User: The target is an Abi family protein from Prevotellaceae, and the sequence may be one domain of it. Target sequence: MSTLRLYTKQALSISEQIELLKSRGLNIDDSSKAAKFLGEVSYFRFVQYLRPMEADKTTHQFKPNSRFEDAVALYNFDIELRDLMFKAVQRLEIALRTTYSKFPFG
The binder is an antibody Fv, a heavy-chain and a light-chain variable domain. Starting sequences: VH: QVQLVQSGAEVKKPGSSVKVSCKASGYNLIYAFINWVRQAPGQGLEWIGQIRMNGEYINYNAKFQGRVTITVDKSTTTAYMELSSLRSEDTAVYFCAGPNPLKPTLLLEYWGQGTTVTVSS VL: DIQMTQSPSSLSASVGDRVTITCKASQDIYNSLAWYQQKPGKAPKFLIYYASRLGWGVPDRFSGSGSGTDFTLTISSLQPEDFATYFCQQYFDYPFTFGQGTKLEIK

Modelled complex:
Amino acid sequence: MSTLRLYTKQALSISEQIELLKSRGLNIDDSSKAAKFLGEVSYFRFVQYLRPMEADKTTHQFKPNSRFEDAVALYNFDIELRDLMFKAVQRLEIALRTTYSKFPFG
Amino acid sequence: QVQLVQSGAEVKKPGSSVKVSCKASGYNLIYAFINWVRQAPGQGLEWIGQIRMNGEYINYNAKFQGRVTITVDKSTTTAYMELSSLRSEDTAVYFCAGPNPLKPTLLLEYWGQGTTVTVSS
Amino acid sequence: DIQMTQSPSSLSASVGDRVTITCKASQDIYNSLAWYQQKPGKAPKFLIYYASRLGWGVPDRFSGSGSGTDFTLTISSLQPEDFATYFCQQYFDYPFTFGQGTKLEIK
Repeated sequence: MSTLRLYTKQALSISEQIELLKSRGLNIDDSSKAAKFLGEVSYFRFVQYLRPMEADKTTHQFKPNSRFEDAVALYNFDIELRDLMFKAVQRLEIALRTTYSKFPFG
Repeated sequence: QVQLVQSGAEVKKPGSSVKVSCKASGYNLIYAFINWVRQAPGQGLEWIGQIRMNGEYINYNAKFQGRVTITVDKSTTTAYMELSSLRSEDTAVYFCAGPNPLKPTLLLEYWGQGTTVTVSS
Repeated sequence: DIQMTQSPSSLSASVGDRVTITCKASQDIYNSLAWYQQKPGKAPKFLIYYASRLGWGVPDRFSGSGSGTDFTLTISSLQPEDFATYFCQQYFDYPFTFGQGTKLEIK
């Protein structure tokens, strides 16, 4: 039973995901646009960006006026931030390797 | 036992308002949506709007925006639909409908018996 | 608004016949489609959800199929109590909308 429940939970269709979110009180302005987004981004990854809008962490019910599009905006912002941080870390790594190249075995 | 019991038939004059009630027995789940649907004589079904039983989430069909108000009395587990500025084309049977209370979905699984509203001069 | 178009508008059939009713959505609704049965003077009765799943207590002679824009309700062996009007309904996006209905009459 546990394995079957986990398997069926992971197999939620896009329309089932949208209906689940709406039944929890999430406003979705355009279901077609939301469906397209969920086809490109896994629900399990996206749900992290919905959690700040949950009023009840046990039932996952949303706060009044919670919007799907706000979670999408947060997702896009996080991607942009990670990209900028990756570039900064890359430049630092190059600088450190250059420093170590000048002081190898002596 | 799930039961949706609606108020009785109404006869109204044009320009007046009507308020139909829907008492939900067995709907102890505050997250369930109750929907309102109407059917004019010999016509199909038309969705009016919905409200969650906790009173917080309301969606209206834009066709009725400005004339319809949907509310809930949580203490009596009763939903209400009020339609104002009545016209003869508002003559219809008005239904409430909602999901299985064990699974708060958006489905119209359980239906009230219907309330006939007649608008005539 | 998503328009739902049923065909045929009416049909006549005999007890024991296989009956097929179609419903077409004006846009992709995935499988967010329900079917209802309604007899005169009565409330609609819930039959099918997610295009193909039977509601509680619905006889297995009823089946649904389809996804996207094209959907079908099939009654495999018509019974006397099945003569009614049938409606499809999408719940993919607001407002929820119904097909115009298909009246199934006894031949």
Where on the target does this antibody sit?

Expert: It sits on a mostly helical face. The helical residues include the target's Ile14, Ser15, Glu16, Ile18, Glu19, Leu20, Lys22, Ser23, Ser31, Ser32 and Ala35, and nearby loops add Gly25, Leu26, Asn27, Asp30, Asp56, Thr59, Gln61 and Pro64. The site is mixed: acidic at Glu16 and Glu19, basic at Lys22, with small serines and a few nonpolar patches. In the starting model, the light chain covers Ser15 to Ala35, while the heavy chain covers Glu19 to Gly25 and the Gln61 to Pro64 loop. Numbering runs straight along each chain, not by an antibody scheme.

User: How should I read the outcomes?

Expert: Take every effect on binding as a prediction drawn from modelled structures; nothing here is measured. Each trial is compared with the baseline, the best design so far.

User: Trial 1 changes heavy-chain Tyr57, in CDR-H2, with Y57E. How does it fare?

Expert: It is predicted to be very harmful, so the starting design stays the baseline. Tyr57 packs against the target's Gly25 and Pro64, and its side chain hydrogen-bonds to the backbone of Phe62. Glu57 keeps only the Gly25 contact. A likely reason is that a charged, non-aromatic side chain is a poor substitute for a ring in this packing spot.

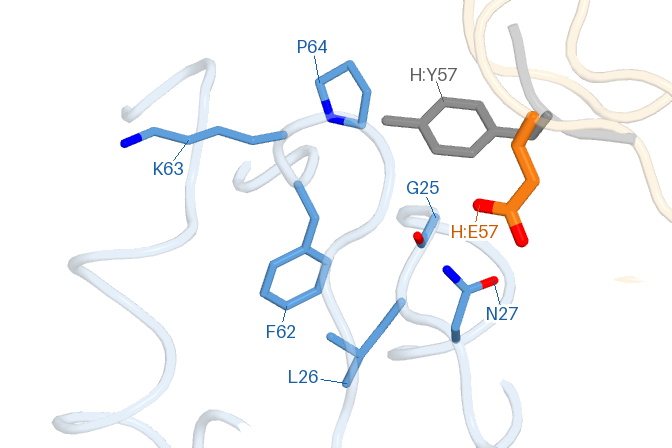
Heavy-chain Y57E, with the old side chain in gray, the new one in orange and target residues Gly25, Leu26, Asn27, Phe62, Lys63 and Pro64 in blue. Each close-up shows one of several predicted models, with close polar atoms joined by dashes; the discussion ignores those that don't recur across predictions.

User: Trial 2 moves to light-chain Phe92, in CDR-L3: F92Y. What does adding one hydroxyl do?

Expert: Predicted affinity is far lower, and the baseline is unchanged. Phe92 packs on the target's Ser31, Ser32 and Ala35, while its own backbone hydrogen-bonds to Lys22 and Ser31. With Tyr92 the model finds no placement it can trust, so there are no new contacts to compare. Perhaps the added polar group is poorly tolerated where the ring is packed.

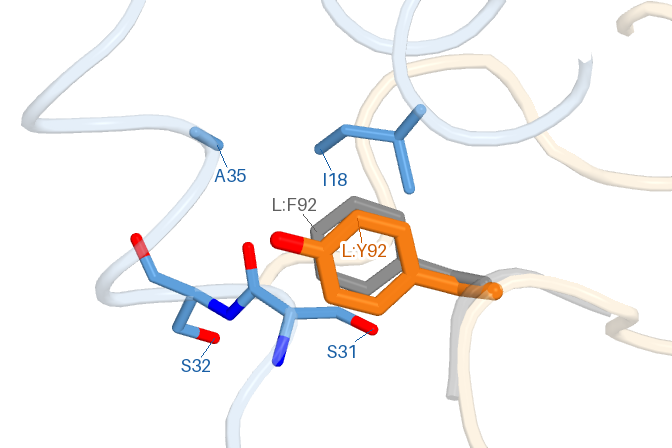
Light-chain F92Y beside target residues Ile18, Ser31, Ser32 and Ala35.

User: In trial 3, heavy-chain Leu106 in CDR-H3 becomes phenylalanine, L106F. Both are nonpolar, so what happens?

Expert: The mutation is inferior by the score, and by a wide margin; the baseline holds. Leu106 packs on the target's Glu19, Lys22 and Ser23, and its backbone hydrogen-bonds to Glu19. The Phe106 model is too uncertain to read contacts from. The larger ring may simply not fit as leucine does, though the contacts cannot show this.

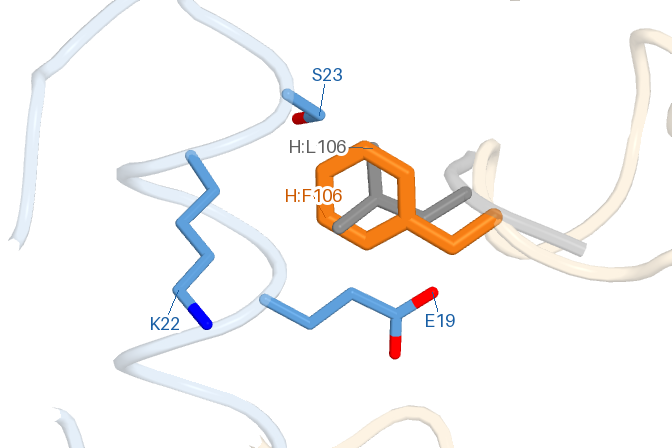
Heavy-chain L106F beside target residues Glu19, Lys22 and Ser23.

User: Trial 4 pairs two mutations: heavy-chain Y31N in CDR-H1 and light-chain F92M in CDR-L3. Do they help?

Expert: No, the pair is predicted to be very harmful, and the baseline remains the starting design. Tyr31 packs on the target's Gln61, whereas Asn31 makes only marginal contact there and at Ser23. Met92 keeps the backbone hydrogen bonds and the Ser31 contact but loses Ser32 and Ala35. Neighbouring light-chain Asp93 also loses its salt bridge with Lys22. Both positions trade an aromatic ring for a side chain without one, which may explain the loss, but the trial cannot divide the blame.

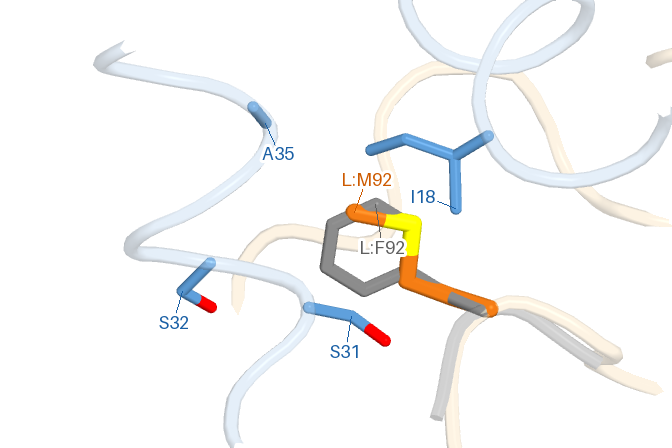
Light-chain F92M beside target residues Ile18, Ser31, Ser32 and Ala35.

User: Trial 5 changes three heavy-chain residues: R52Q in CDR-H2, plus L102S and T105S in CDR-H3. What is the result?

Expert: The trio is superior by the score and becomes the new baseline. Arg52 hydrogen-bonds to the target's Gln61 and to the backbone of Ser23; Gln52 keeps the Gln61 bond. Thr105 packs on Glu19, while Ser105 hydrogen-bonds to it. Residue 102 has no lasting target contact in either form. Elsewhere, heavy-chain Tyr31 gains packing on Thr59 and light-chain Tyr94 on Lys22. One possible reason is that small or uncharged polar side chains suit this polar stretch, but the three mutations are not separated.

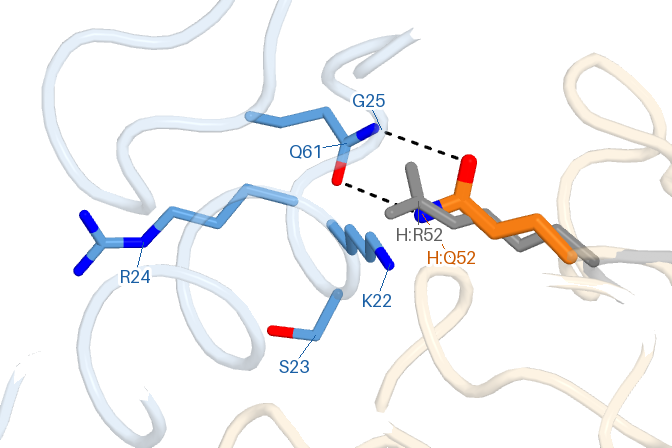
Heavy-chain R52Q beside target residues Lys22, Ser23, Arg24, Gly25 and Gln61.

User: Trial 6 returns to heavy-chain Tyr31 with Y31F, which removes only the hydroxyl. Does that matter?

Expert: It is predicted to be harmless, with affinity about level, so the baseline is kept. Tyr31 and Phe31 both pack on the target's Thr59 and Gln61. The ring probably does most of the work here.

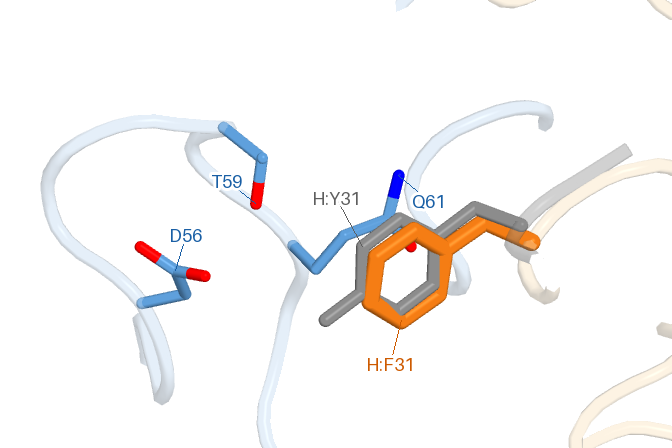
Heavy-chain Y31F beside target residues Asp56, Thr59 and Gln61.

User: Trial 7 puts an acid in CDR-L2: light-chain Y50D. What does the prediction say?

Expert: Predicted affinity is much lower, and the baseline does not move. Tyr50 packs on the target's Ser15 and Glu16 and hydrogen-bonds to Glu19. For Asp50, the model offers no dependable pose. A negative charge facing two glutamates would be expected to repel them, and the aromatic packing is given up too.

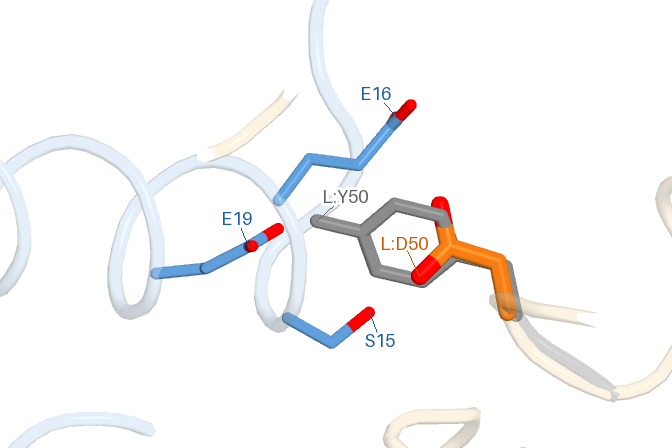
Light-chain Y50D, laid onto the earlier design's pose, beside target residues Ser15, Glu16 and Glu19.

User: Trial 8 makes two heavy-chain mutations in CDR-H1, I30T and A32W. Neither original residue has a lasting target contact. Can they matter?

Expert: Together they are predicted to be helpful, and the pair joins the baseline. Yet Thr30 and Trp32 have no lasting contact with the target either, so the contacts leave the gain unexplained. An indirect effect within the antibody is possible, but nothing here demonstrates one.

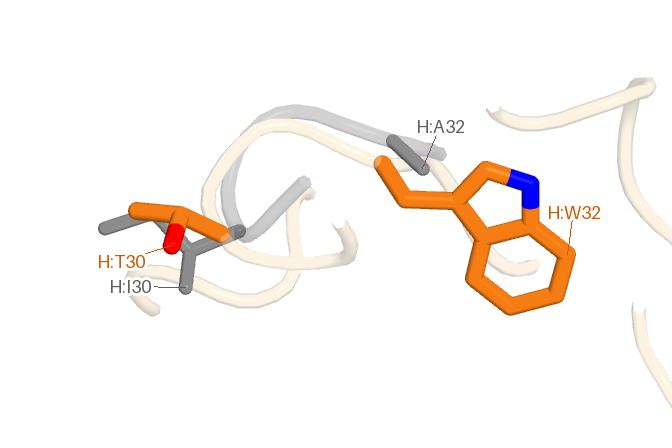
Heavy-chain I30T and A32W, with no target residue close enough to be drawn.

User: Trial 9 combines heavy-chain F33Y, in CDR-H1, with S105T, in CDR-H3. The second restores the original threonine. How does the pair do?

Expert: It is inferior by the score, so the baseline keeps Phe33 and Ser105. Tyr33 still packs on the target's Ser23 and adds a hydrogen bond to the backbone of Lys22. The backbone of heavy-chain Pro104 also gains a hydrogen bond to Ser23. Against that, Thr105 packs on Glu19 instead of hydrogen-bonding to it, and light-chain Phe92 loses contact with Ile18. Extra hydrogen bonds evidently do not guarantee a better prediction; which mutation costs more is unresolved.

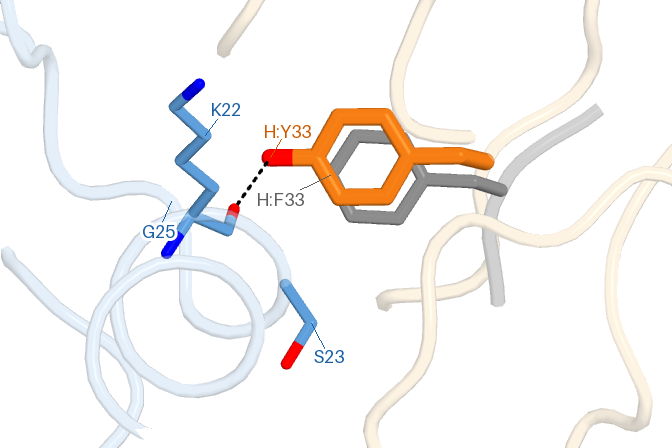
Heavy-chain F33Y beside target residues Lys22, Ser23 and Gly25.

User: Trial 10 adds a single methyl group in CDR-L2, light-chain G55A. Any effect?

Expert: Almost none: predicted affinity is about the same, and the baseline stands. Neither Gly55 nor Ala55 has a steady contact with the target, which fits a neutral result.

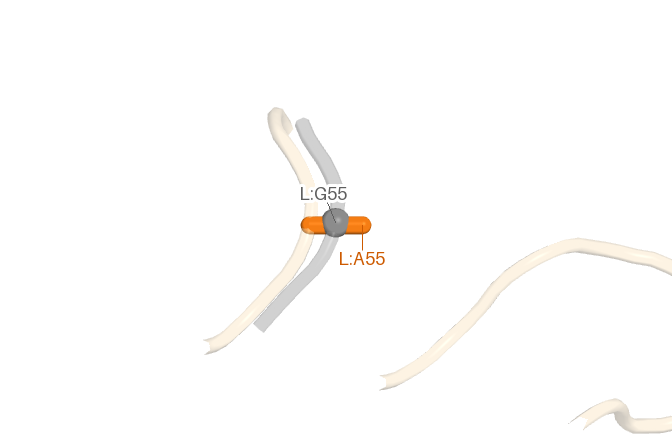
Light-chain G55A, with no target residue close enough to be drawn.

User: Trial 11 tests heavy-chain Phe33 again, now alone, with F33I. What does losing the ring do?

Expert: This mutation is superior by the score, and Ile33 enters the baseline. Both side chains pack on the target's Ser23, and heavy-chain Tyr57 gains packing on Lys22. Perhaps a compact nonpolar side chain suits this spot better than a large ring.

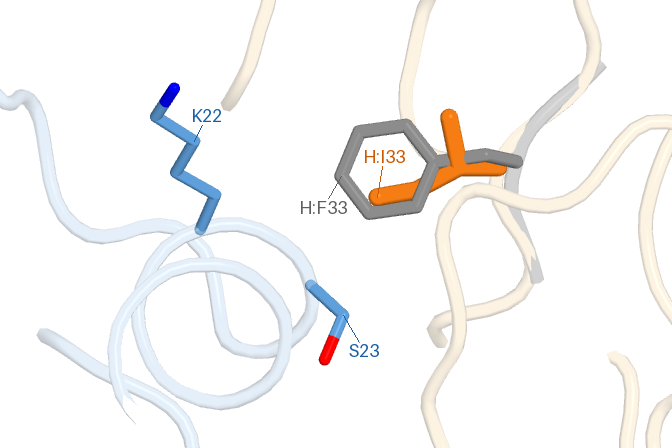
Heavy-chain F33I beside target residues Lys22 and Ser23.

User: Trial 12 makes three heavy-chain mutations: Q52F in CDR-H2, with L106H and L107R in CDR-H3. What follows?

Expert: The set is predicted to be very harmful, and the baseline is untouched. Gln52 hydrogen-bonds to the target's Gln61 and to the backbone of Ser23; Phe52 only packs, on Ser23 and Gly25. His106 retains all of Leu106's listed contacts. Arg107 forms a salt bridge with Glu19, which Leu107 hardly meets. However, Ser105 loses its hydrogen bond to Glu19, Tyr57 its Lys22 contact, and light-chain Asp93 its bond to the backbone of Ser31. One new salt bridge apparently cannot offset the combined change, whose parts remain untested.

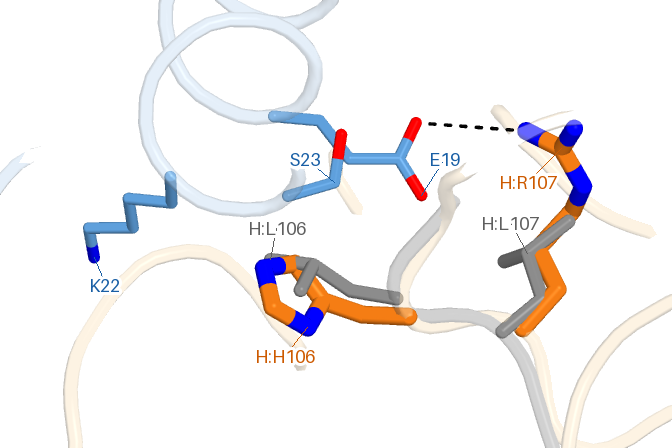
Heavy-chain L106H and L107R beside target residues Glu19, Lys22 and Ser23.

User: Trial 13 takes heavy-chain Leu107 alone, with L107I. How does it compare?

Expert: It is predicted to be harmless, roughly tied with the baseline, which is retained. Leu107 and Ile107 both only graze the target's Glu19. Heavy-chain Pro104 shifts its packing from Ser23 to Leu20. Swapping similar nonpolar side chains at the interface's margin would be expected to change little.

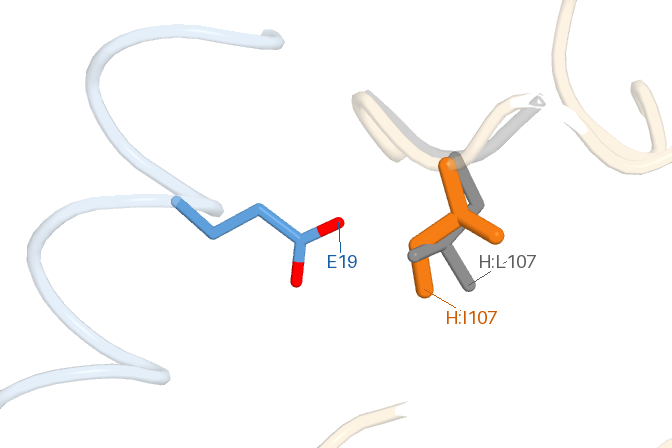
Heavy-chain L107I beside target residue Glu19.

User: Trial 14 combines heavy-chain Y31M in CDR-H1 and Y57H in CDR-H2 with light-chain D93H in CDR-L3. Is the set tolerated?

Expert: Predicted affinity is lower, so the baseline stays. Tyr31 hydrogen-bonds to the target's Asp56 and packs on Thr59 and Gln61; Met31 keeps only Gln61. His57 gains hydrogen bonds to Gln61 and to the backbones of Gly25 and Phe62, but loses packing on Lys22 and Asn27. Asp93 has a salt bridge with Lys22 and hydrogen bonds to Ser31, while His93 merely packs on Ser31. Losing the negative charge beside Lys22 is a plausible cost, though not one this trial isolates.

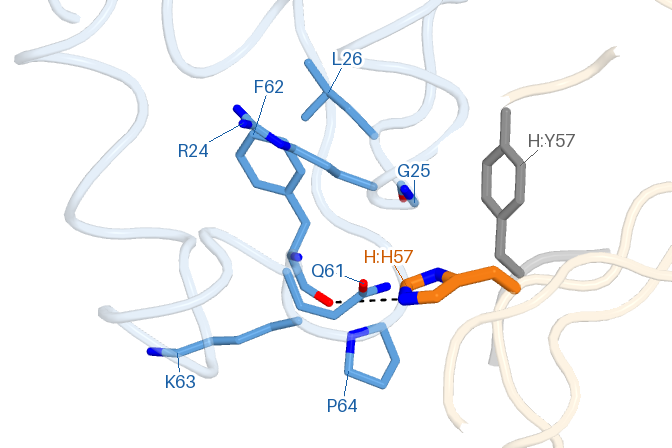
Heavy-chain Y57H beside target residues Arg24, Gly25, Leu26, Gln61, Phe62, Lys63 and Pro64.

User: Trial 15 makes two CDR-H2 mutations in the heavy chain, E56R and Y57F. Does reversing a charge and removing a hydroxyl cost anything?

Expert: Very little: the pair scores about the same, and the baseline is not replaced. Glu56 and Arg56 both pack on the target's Pro64. Phe57 keeps Tyr57's packing on Lys22 and Gly25 but drops Asn27. The ring at 57 seems to matter more than its hydroxyl, unless the two mutations mask each other.

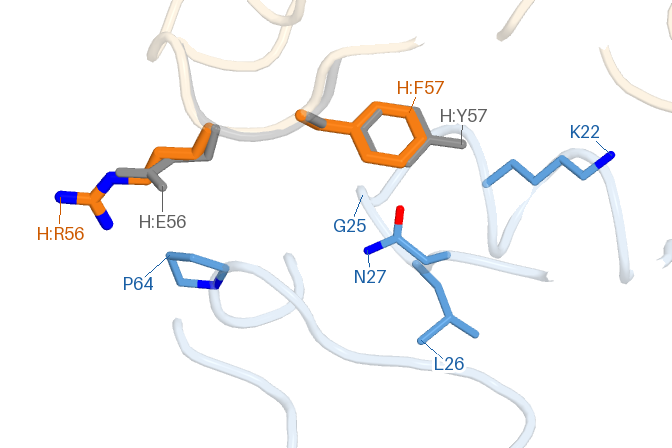
Heavy-chain Y57F and E56R beside target residues Lys22, Gly25, Leu26, Asn27 and Pro64.

User: Trial 16 joins heavy-chain N54Q in CDR-H2 to light-chain R53H in CDR-L2. What is predicted?

Expert: The pair is predicted to be harmful, leaving the baseline as it was. Arg53 forms a salt bridge with the target's Glu16; His53 has no lasting contact. Asn54 touches Gln61 only lightly, and Gln54 not steadily at all. Gln52 trades its Gln61 bond for bonds to the backbones of Lys22 and Gly25, and Tyr31 loses its bond to Asp56. The missing salt bridge is a reasonable suspect, since histidine is less reliably charged than arginine, but N54Q may contribute.

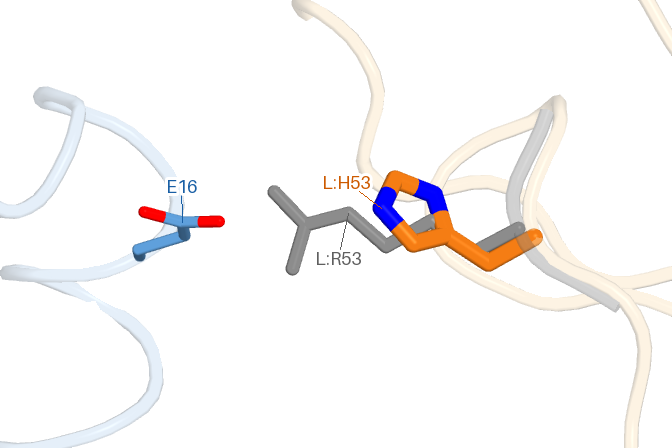
Light-chain R53H beside target residue Glu16.

User: Trial 17 combines heavy-chain P104L in CDR-H3 with light-chain Y50D in CDR-L2 and D93L in CDR-L3. How does it rank?

Expert: Far below the baseline, which therefore stands. Pro104 packs on the target's Ser23, Tyr50 meets Ser15, Glu16 and Glu19, and Asp93 pairs with Lys22 and bonds to Ser31. None of the three replacements has a trustworthy modelled position. Asp50 again sets a negative charge near glutamates, and Leu93 removes one beside a lysine, so charge may explain part of the loss.

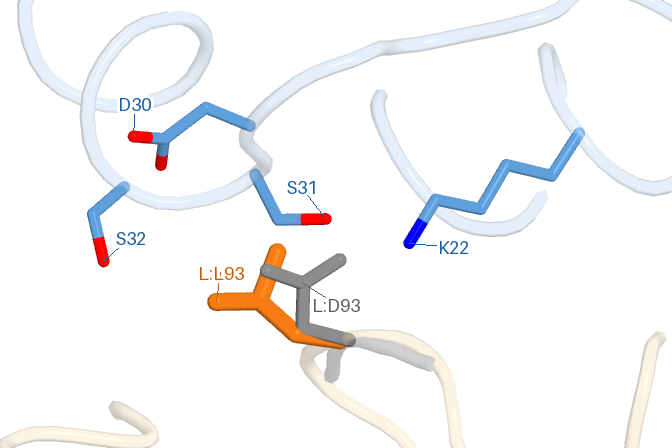
Light-chain D93L, laid onto the earlier design's pose, beside target residues Lys22, Asp30, Ser31 and Ser32.

User: Which design is best overall, then?

Expert: The baseline from trial 11, carrying heavy-chain I30T, A32W, F33I, R52Q, L102S and T105S, with the light chain unchanged. It is predicted to be far better than the start, with a confidently modelled interface. Final sequences: VH: QVQLVQSGAEVKKPGSSVKVSCKASGYNLTYWIINWVRQAPGQGLEWIGQIQMNGEYINYNAKFQGRVTITVDKSTTTAYMELSSLRSEDTAVYFCAGPNPSKPSLLLEYWGQGTTVTVSS VL: DIQMTQSPSSLSASVGDRVTITCKASQDIYNSLAWYQQKPGKAPKFLIYYASRLGWGVPDRFSGSGSGTDFTLTISSLQPEDFATYFCQQYFDYPFTFGQGTKLEIK

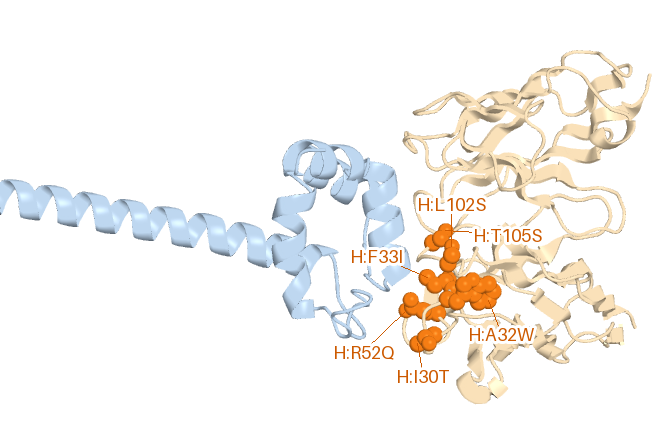
The whole final complex, with the target in pale blue, the binder in pale orange and the side chains that differ from the start as orange spheres.

User: What does this target want from a binder?

Expert: On the light chain, the predictions favor phenylalanine at 92, packed on Ile18, Ser31, Ser32 and Ala35, and tyrosine at 50, near Ser15, Glu16 and Glu19. Avoid an acid at 50. Charges should oppose the target's: Asp93 faces Lys22 and Arg53 faces Glu16, though their replacements were only tried alongside other mutations.

On the heavy chain, keep an aromatic ring at 31, by Thr59 and Gln61, and at 57, by Lys22 and Gly25; phenylalanine appears to serve at either. Leucine suits 106, against Glu19, Lys22 and Ser23, and phenylalanine there is strongly disfavored. Isoleucine is preferred over phenylalanine at 33, beside Ser23. Glutamine at 52 and serine at 105 come with a gain, but only as part of a set, as do Thr30 and Trp32, whose benefit the contacts do not explain.

More broadly, the predictions favor preserving well-packed side chains and matched charges over adding isolated new bonds. Whether any of these antibodies actually binds remains unknown.